The target is a bacterial alpha-glucosidase, or possibly one domain of it. Its binding site combines hydrophobic side chains from strands and helices with a proline-glycine loop flanked by acidic residues.

Target sequence: MGGPMDYTPGIFQQDMKYYDENAKGHIHTTLVKQLALYVVLYSPLQMVADLPENYERFPDAFTFIRNVPTDWDYTKVLEAEPGDYITTARKAKGEDKWYIGAITDENERTATIDFSKLPLTKGKQYTATIYADGEDASWDGNPQSYKISETLITSDSKLEIPLARSGGVAIELR

The starting design is a helical minibinder of 63 residues: SEAEKIRKERMKAVIKAGKEYKKNGKDPKSKKLLWIAVARAAGLSPDDDEVQIKAYFVMMELN

Its third helix lies across target V77, I86 and I103, while the first two helices reach target E81 and P82. All structures and binding changes here come from computation, not from laboratory measurement. Every mutation is in the binder and is made on the best design so far.

Problem: What does Y21F+D49L do to the starting design?

Solution: It underperforms in silico and cannot be placed reliably. Phenylalanine lacks the hydroxyl of binder Y21, which hydrogen-bonds to target E81, and leucine replaces an aspartate bonded to the backbone of target V77. Either polar group may matter.

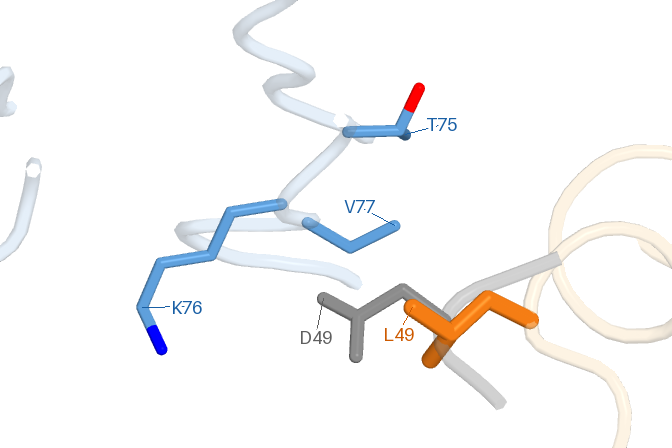
D49L beside target T75, K76 and V77, with the old side chain gray, the new one orange and target residues blue. Here and below, any dashes link polar atoms that lie close in one sampled model; the description keeps to bonds found in a majority of the models.

Problem: How does D49Q+E50D+F57Y fare?

Solution: Affinity is expected to fall, and the binding mode is uncertain. Shortening binder E50 may strain its salt bridge to target R90, while F57Y brings a hydroxyl toward hydrophobic target V40 and L41.

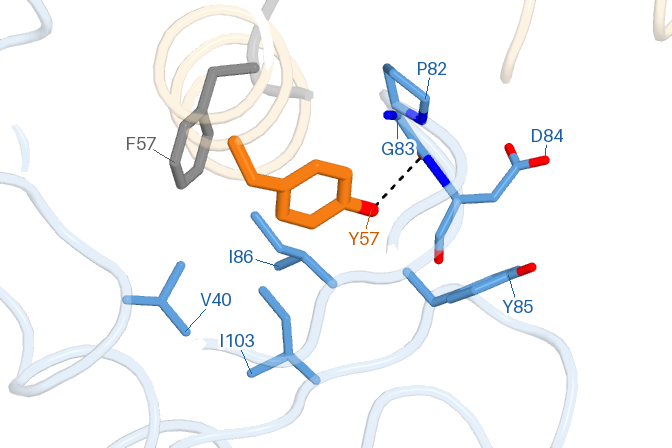
F57Y with target V40, I86 and I103.

Problem: What follows from K26Y+M60S?

Solution: This design underperforms the start in silico, with no dependable pose. Tyrosine cannot reproduce the salt bridge from binder K26 to target D84, and serine offers target G83 less surface than methionine.

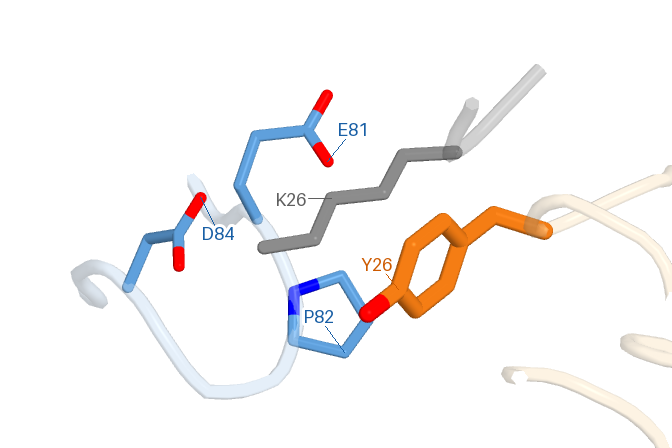
K26Y near target E81, P82 and D84.

Problem: And Y56F+M60R?

Solution: It is expected to enhance affinity greatly and becomes the best design so far. Like the tyrosine, binder F56 nestles against target P82 through I86 and I103, with a backbone hydrogen bond to target G83. Where methionine only touches that glycine, binder R60 also hydrogen-bonds to its backbone and forms a salt bridge with target E106. Both the charge pairing and the less polar ring may contribute.

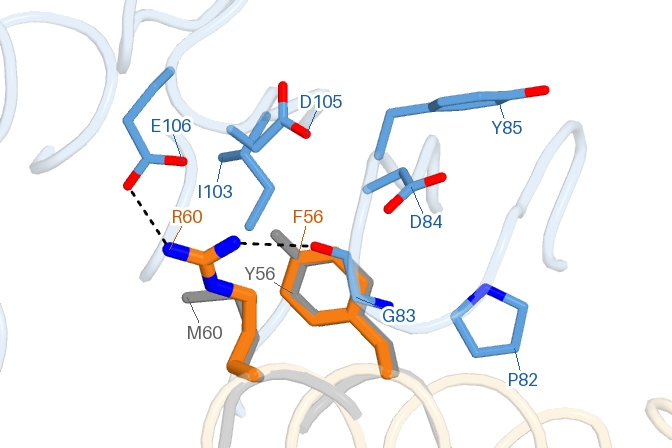
Y56F+M60R with target G83, I103 and E106.

Problem: How does F56Y+V58I compare?

Solution: It underperforms in silico. The ring keeps its partners, and position 58 loses only a glancing touch on target M1, so the contacts leave the decline unexplained.

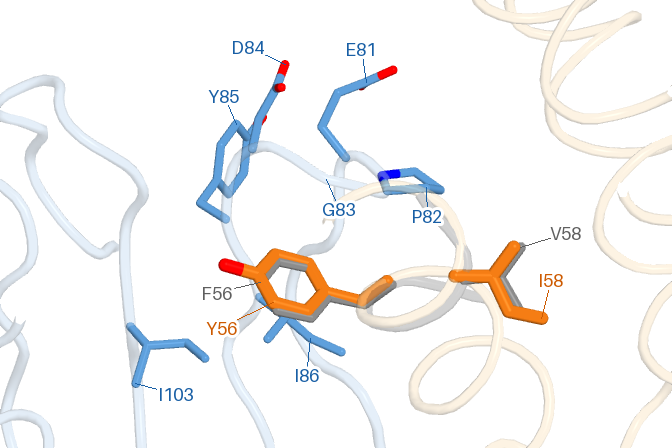
F56Y+V58I with target G83, I86 and I103.

Problem: What comes of W35Y+Q52L+K54L?

Solution: This design outperforms in silico, and all three mutations carry forward. Binder Y35 rests on target P82, which tryptophan only grazes. Binder L52 takes over glutamine's contact with target V77, and binder L54 reaches target M1, where lysine has no stable partner. Better hydrophobic matching is a plausible shared cause.

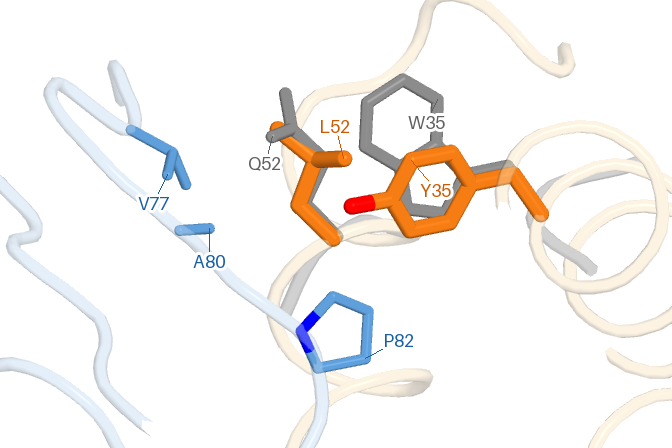
Q52L+W35Y beside target V77, A80 and P82.

Problem: Where does L52M+A55L lead?

Solution: Predicted affinity drops sharply. Methionine extends from target V77 to A80, and position 55 still meets target P82, but binder L34 and Y35 both lose that proline. The added bulk may push the second helix away.

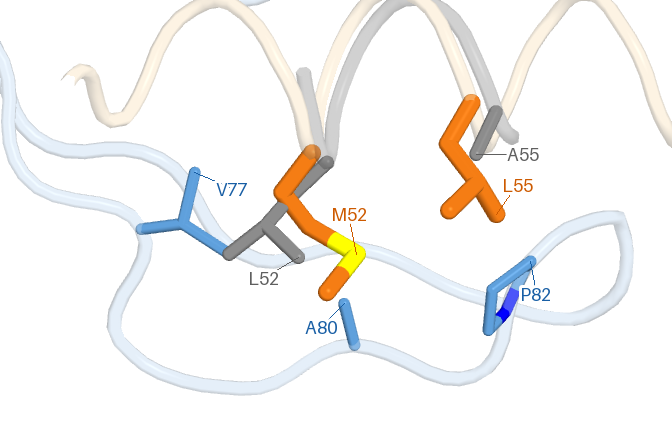
L52M+A55L beside target V77, A80 and P82.

Problem: What about L34W+F56T?

Solution: It underperforms badly in silico, and no convincing complex emerges. Threonine is probably too small to replace the ring against target I86 and I103, while tryptophan may crowd target P82.

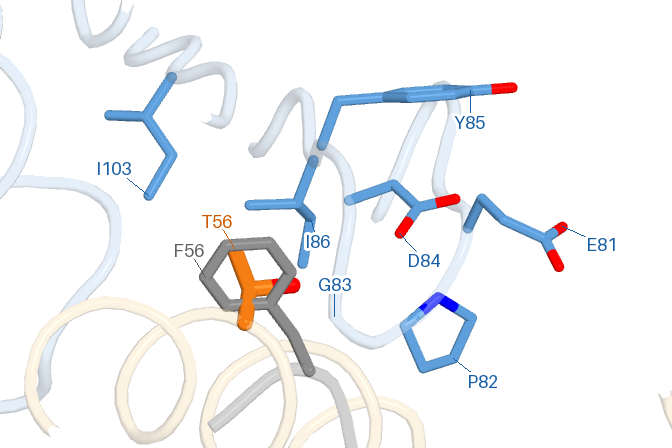
F56T with target G83, I86 and I103.

Problem: How does the interface respond to Y21R+F56K+M59R?

Solution: A large loss of affinity is expected, with the binder's placement unresolved. All three original residues lie against target P82. Despite the acids nearby, this patch seems to suit uncharged rings and chains better than positive charges.

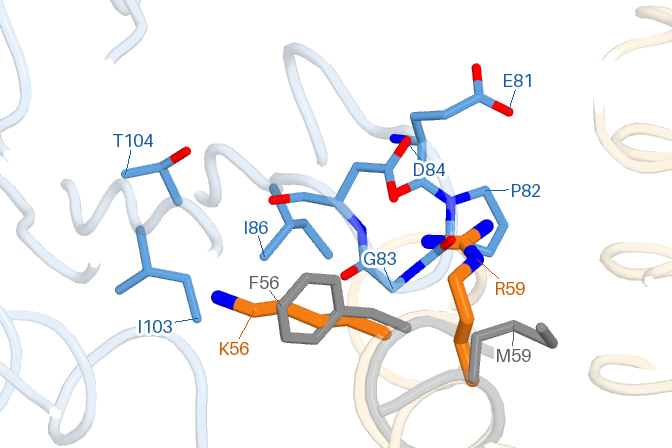
F56K+M59R, overlaid on the earlier design's pose, near target E81, P82 and D84.

Problem: What is the effect of K8E+L34F?

Solution: The pair is expected to enhance affinity and is kept. Binder F34 replaces leucine against target P82, and aromatic faces often pair well with proline. Binder M59 gains target G83, while binder A55 leaves target P82. Position 8 has no lasting target contact before or after, though its charge reversal could contribute indirectly.

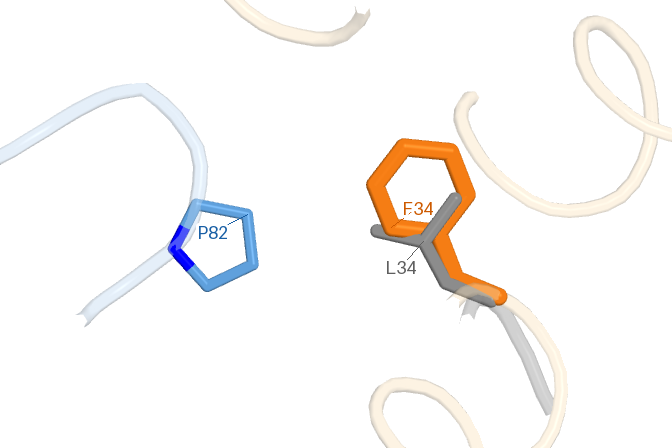
L34F beside target P82.

Problem: How does K26Y+F56Y+E61L perform?

Solution: It falls far behind in silico. Position 26 loses its salt bridge to target D84, and position 61 trades a hydrogen bond to target Y7 for contact with target P4. Position 56 keeps its partners, so the polar losses are the more visible suspects.

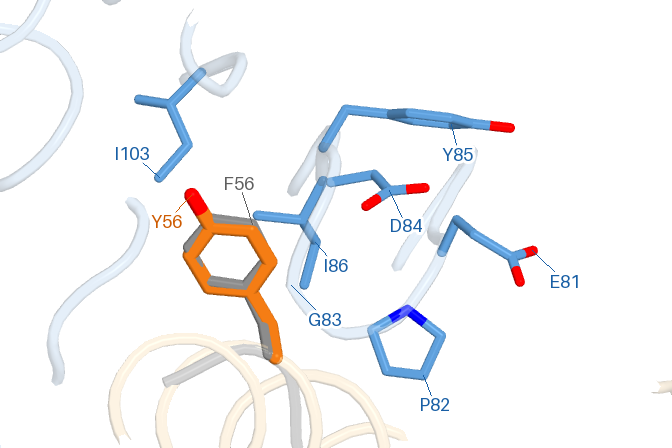
F56Y with target D84, Y85 and I86.

Problem: What happens with F56W+R60E?

Solution: It is expected to reduce affinity greatly. Tryptophan loses target D84 and the backbone bond to target G83. Glutamate hardly reaches that glycine and gives up the salt bridge to target E106, which it may repel.

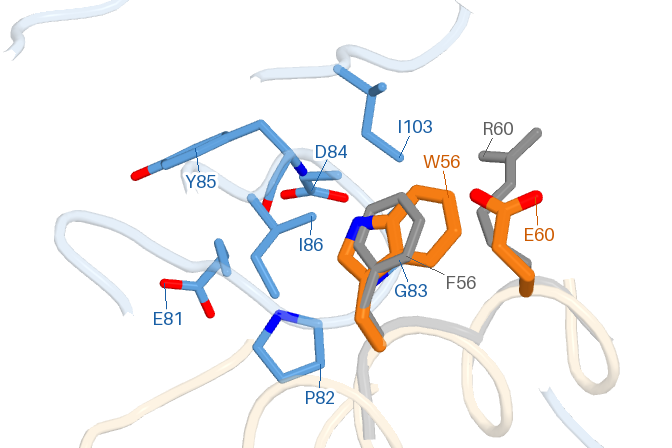
F56W+R60E with target G83, D84 and I103.

Problem: And I53F+R60G?

Solution: Computed performance is far poorer, and the pose is uncertain. Phenylalanine may overfill the space isoleucine occupies among target V40, V77 and I86. Glycine removes the side chain that reaches target E106 and may loosen the helix.

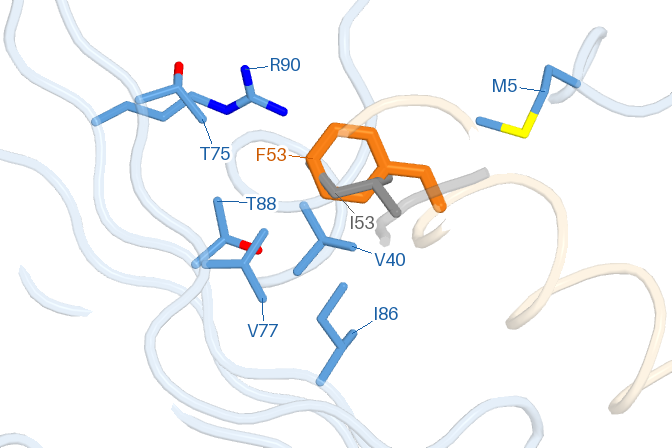
I53F among target V40, V77 and I86.

Problem: What does Y35L+F56Y bring?

Solution: It underperforms by a wide margin in silico. Binder positions 34 and 35 both leave target P82, although binder K26 and A55 pick it up. This suggests that the second helix's aromatic contacts are hard to replace, though the hydroxyl at 56 may share the blame.

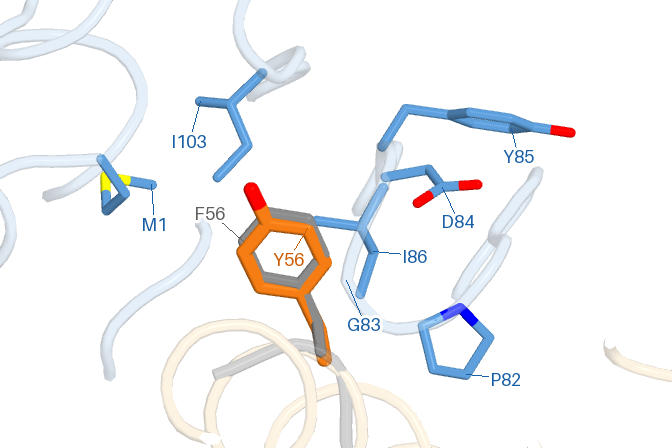
F56Y with target P82, G83 and I86.

Problem: How does K26R+E61T compare?

Solution: Lower affinity is predicted. Arginine swaps lysine's salt bridge to target D84 for one to target E81 and bonds to the backbone of target P82. Threonine loses the hydrogen bond to target Y7. The new contacts apparently do not repay the losses.

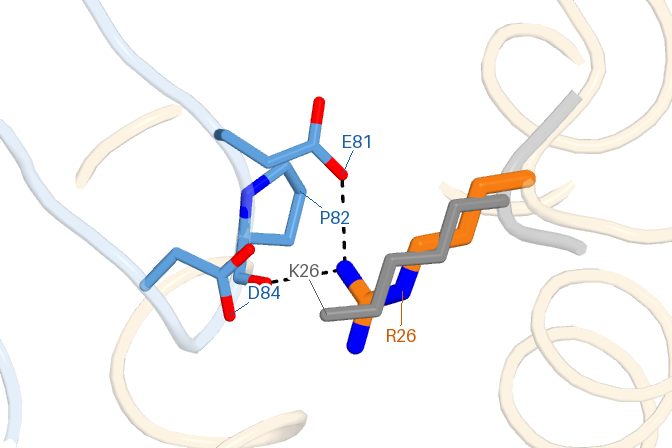
K26R near target E81, P82 and D84.

Problem: What results from F56Y+R60E?

Solution: The design underperforms in silico. Tyrosine keeps the backbone bond and adds target P82, but glutamate forfeits arginine's bonds to target G83 and E106. The decline is milder than with F56W+R60E, suggesting that tyrosine fits better than tryptophan.

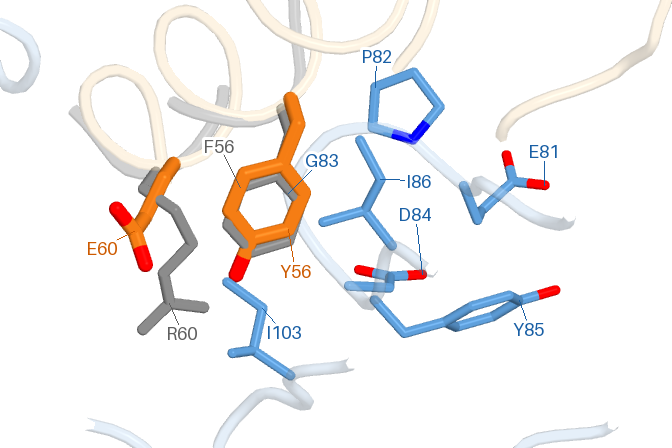
F56Y+R60E with target P82, G83 and I103.

Problem: How does F56M+M59S fare?

Solution: Modelled affinity falls steeply. Binder M56 keeps the backbone bond but misses target I103, which binder F57 now touches. Binder S59 hydrogen-bonds to the backbone of target P82 but loses target G83. Thinner hydrophobic coverage may be responsible.

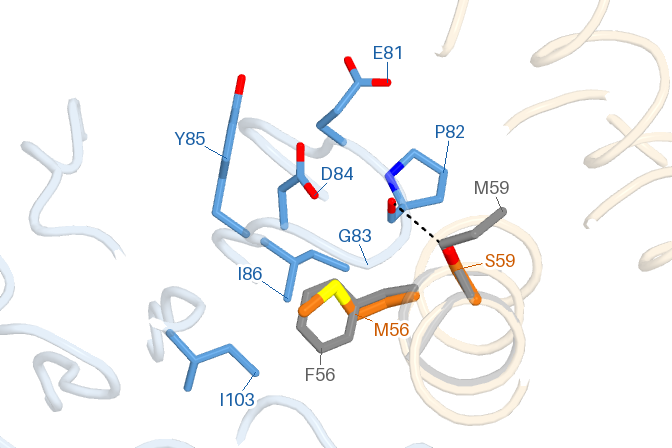
F56M+M59S with target P82, G83 and I103.

Problem: What about Y21M+E61I?

Solution: It is expected to reduce affinity. Methionine still touches target P82, but the hydrogen bonds to target E81 and Y7 disappear. New contacts from binder K26 and K31 to target E81 seem insufficient to compensate.

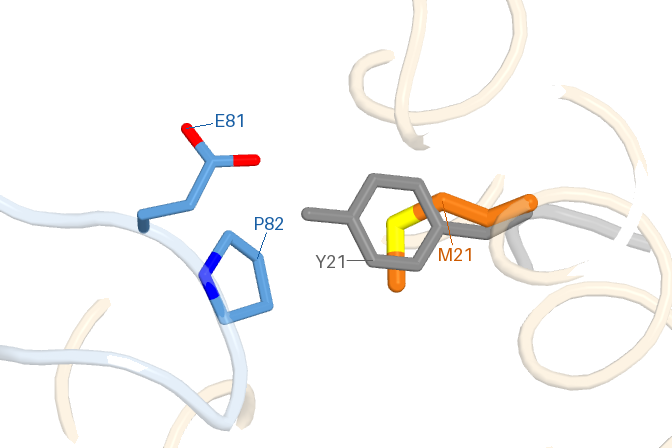
Y21M beside target E81 and P82.

Problem: Where does D49Y+F57Y+R60Y lead?

Solution: It underperforms heavily in silico, without a trustworthy pose. The tyrosines replace an aspartate bonded to target V77, a phenylalanine against target Y7, L37, V40 and L41, and the arginine paired with target E106. Any of these changes could be costly.

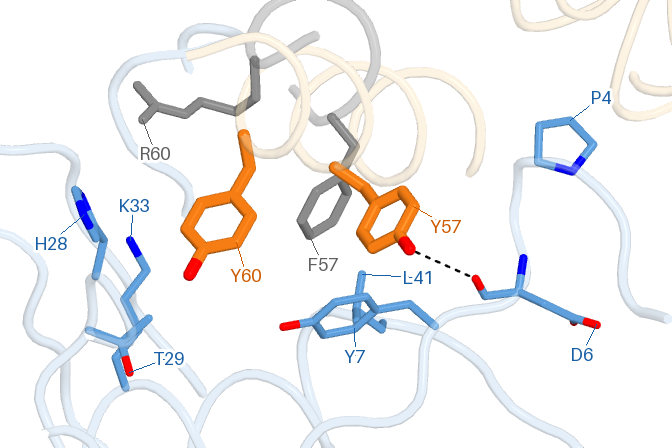
F57Y+R60Y with target P4, Y7 and L41.

The best design overall carries K8E+L34F+W35Y+Q52L+K54L+Y56F+M60R. It far outperforms the start in silico, and its interface is predicted with confidence.

Final sequence: SEAEKIREERMKAVIKAGKEYKKNGKDPKSKKLFYIAVARAAGLSPDDDEVLILAFFVMRELN

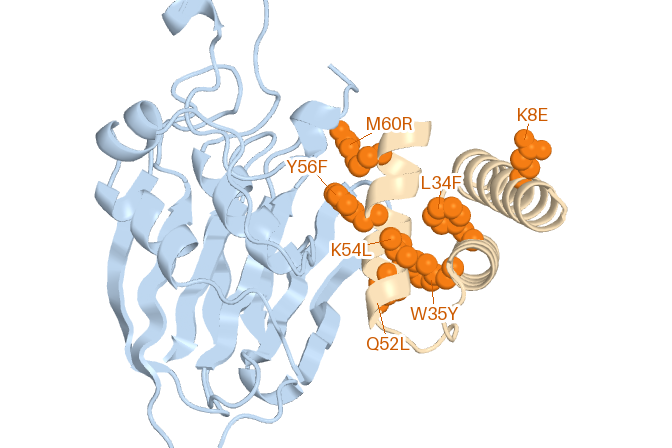
The final complex, with the target pale blue, the binder pale orange and side chains changed from the start as orange spheres.

What, then, does this target want? The predictions favor a hydrophobic face on the binder's third helix, centered on F56 against target G83 through I86 and I103. Binder L52 and I53 cover target V77, and binder F57 meets target L37, V40 and L41. Around target P82, they favor the binder's aromatic Y21, F34 and Y35, together with M59.

Polar pairs frame this core. Binder R60, K26, K31 and E50 form salt bridges with target E106, D84, E81 and R90, respectively, while binder Y21, D49 and E61 hydrogen-bond to target E81, the V77 backbone and Y7.

Because the mutations come in groups, individual preferences remain inferences. With that caution, the predictions argue against replacing binder F56, even with another aromatic, removing the positive charge at 60, adding bulk at 53 or 55, or trading the surrounding polar bonds for hydrophobic surface.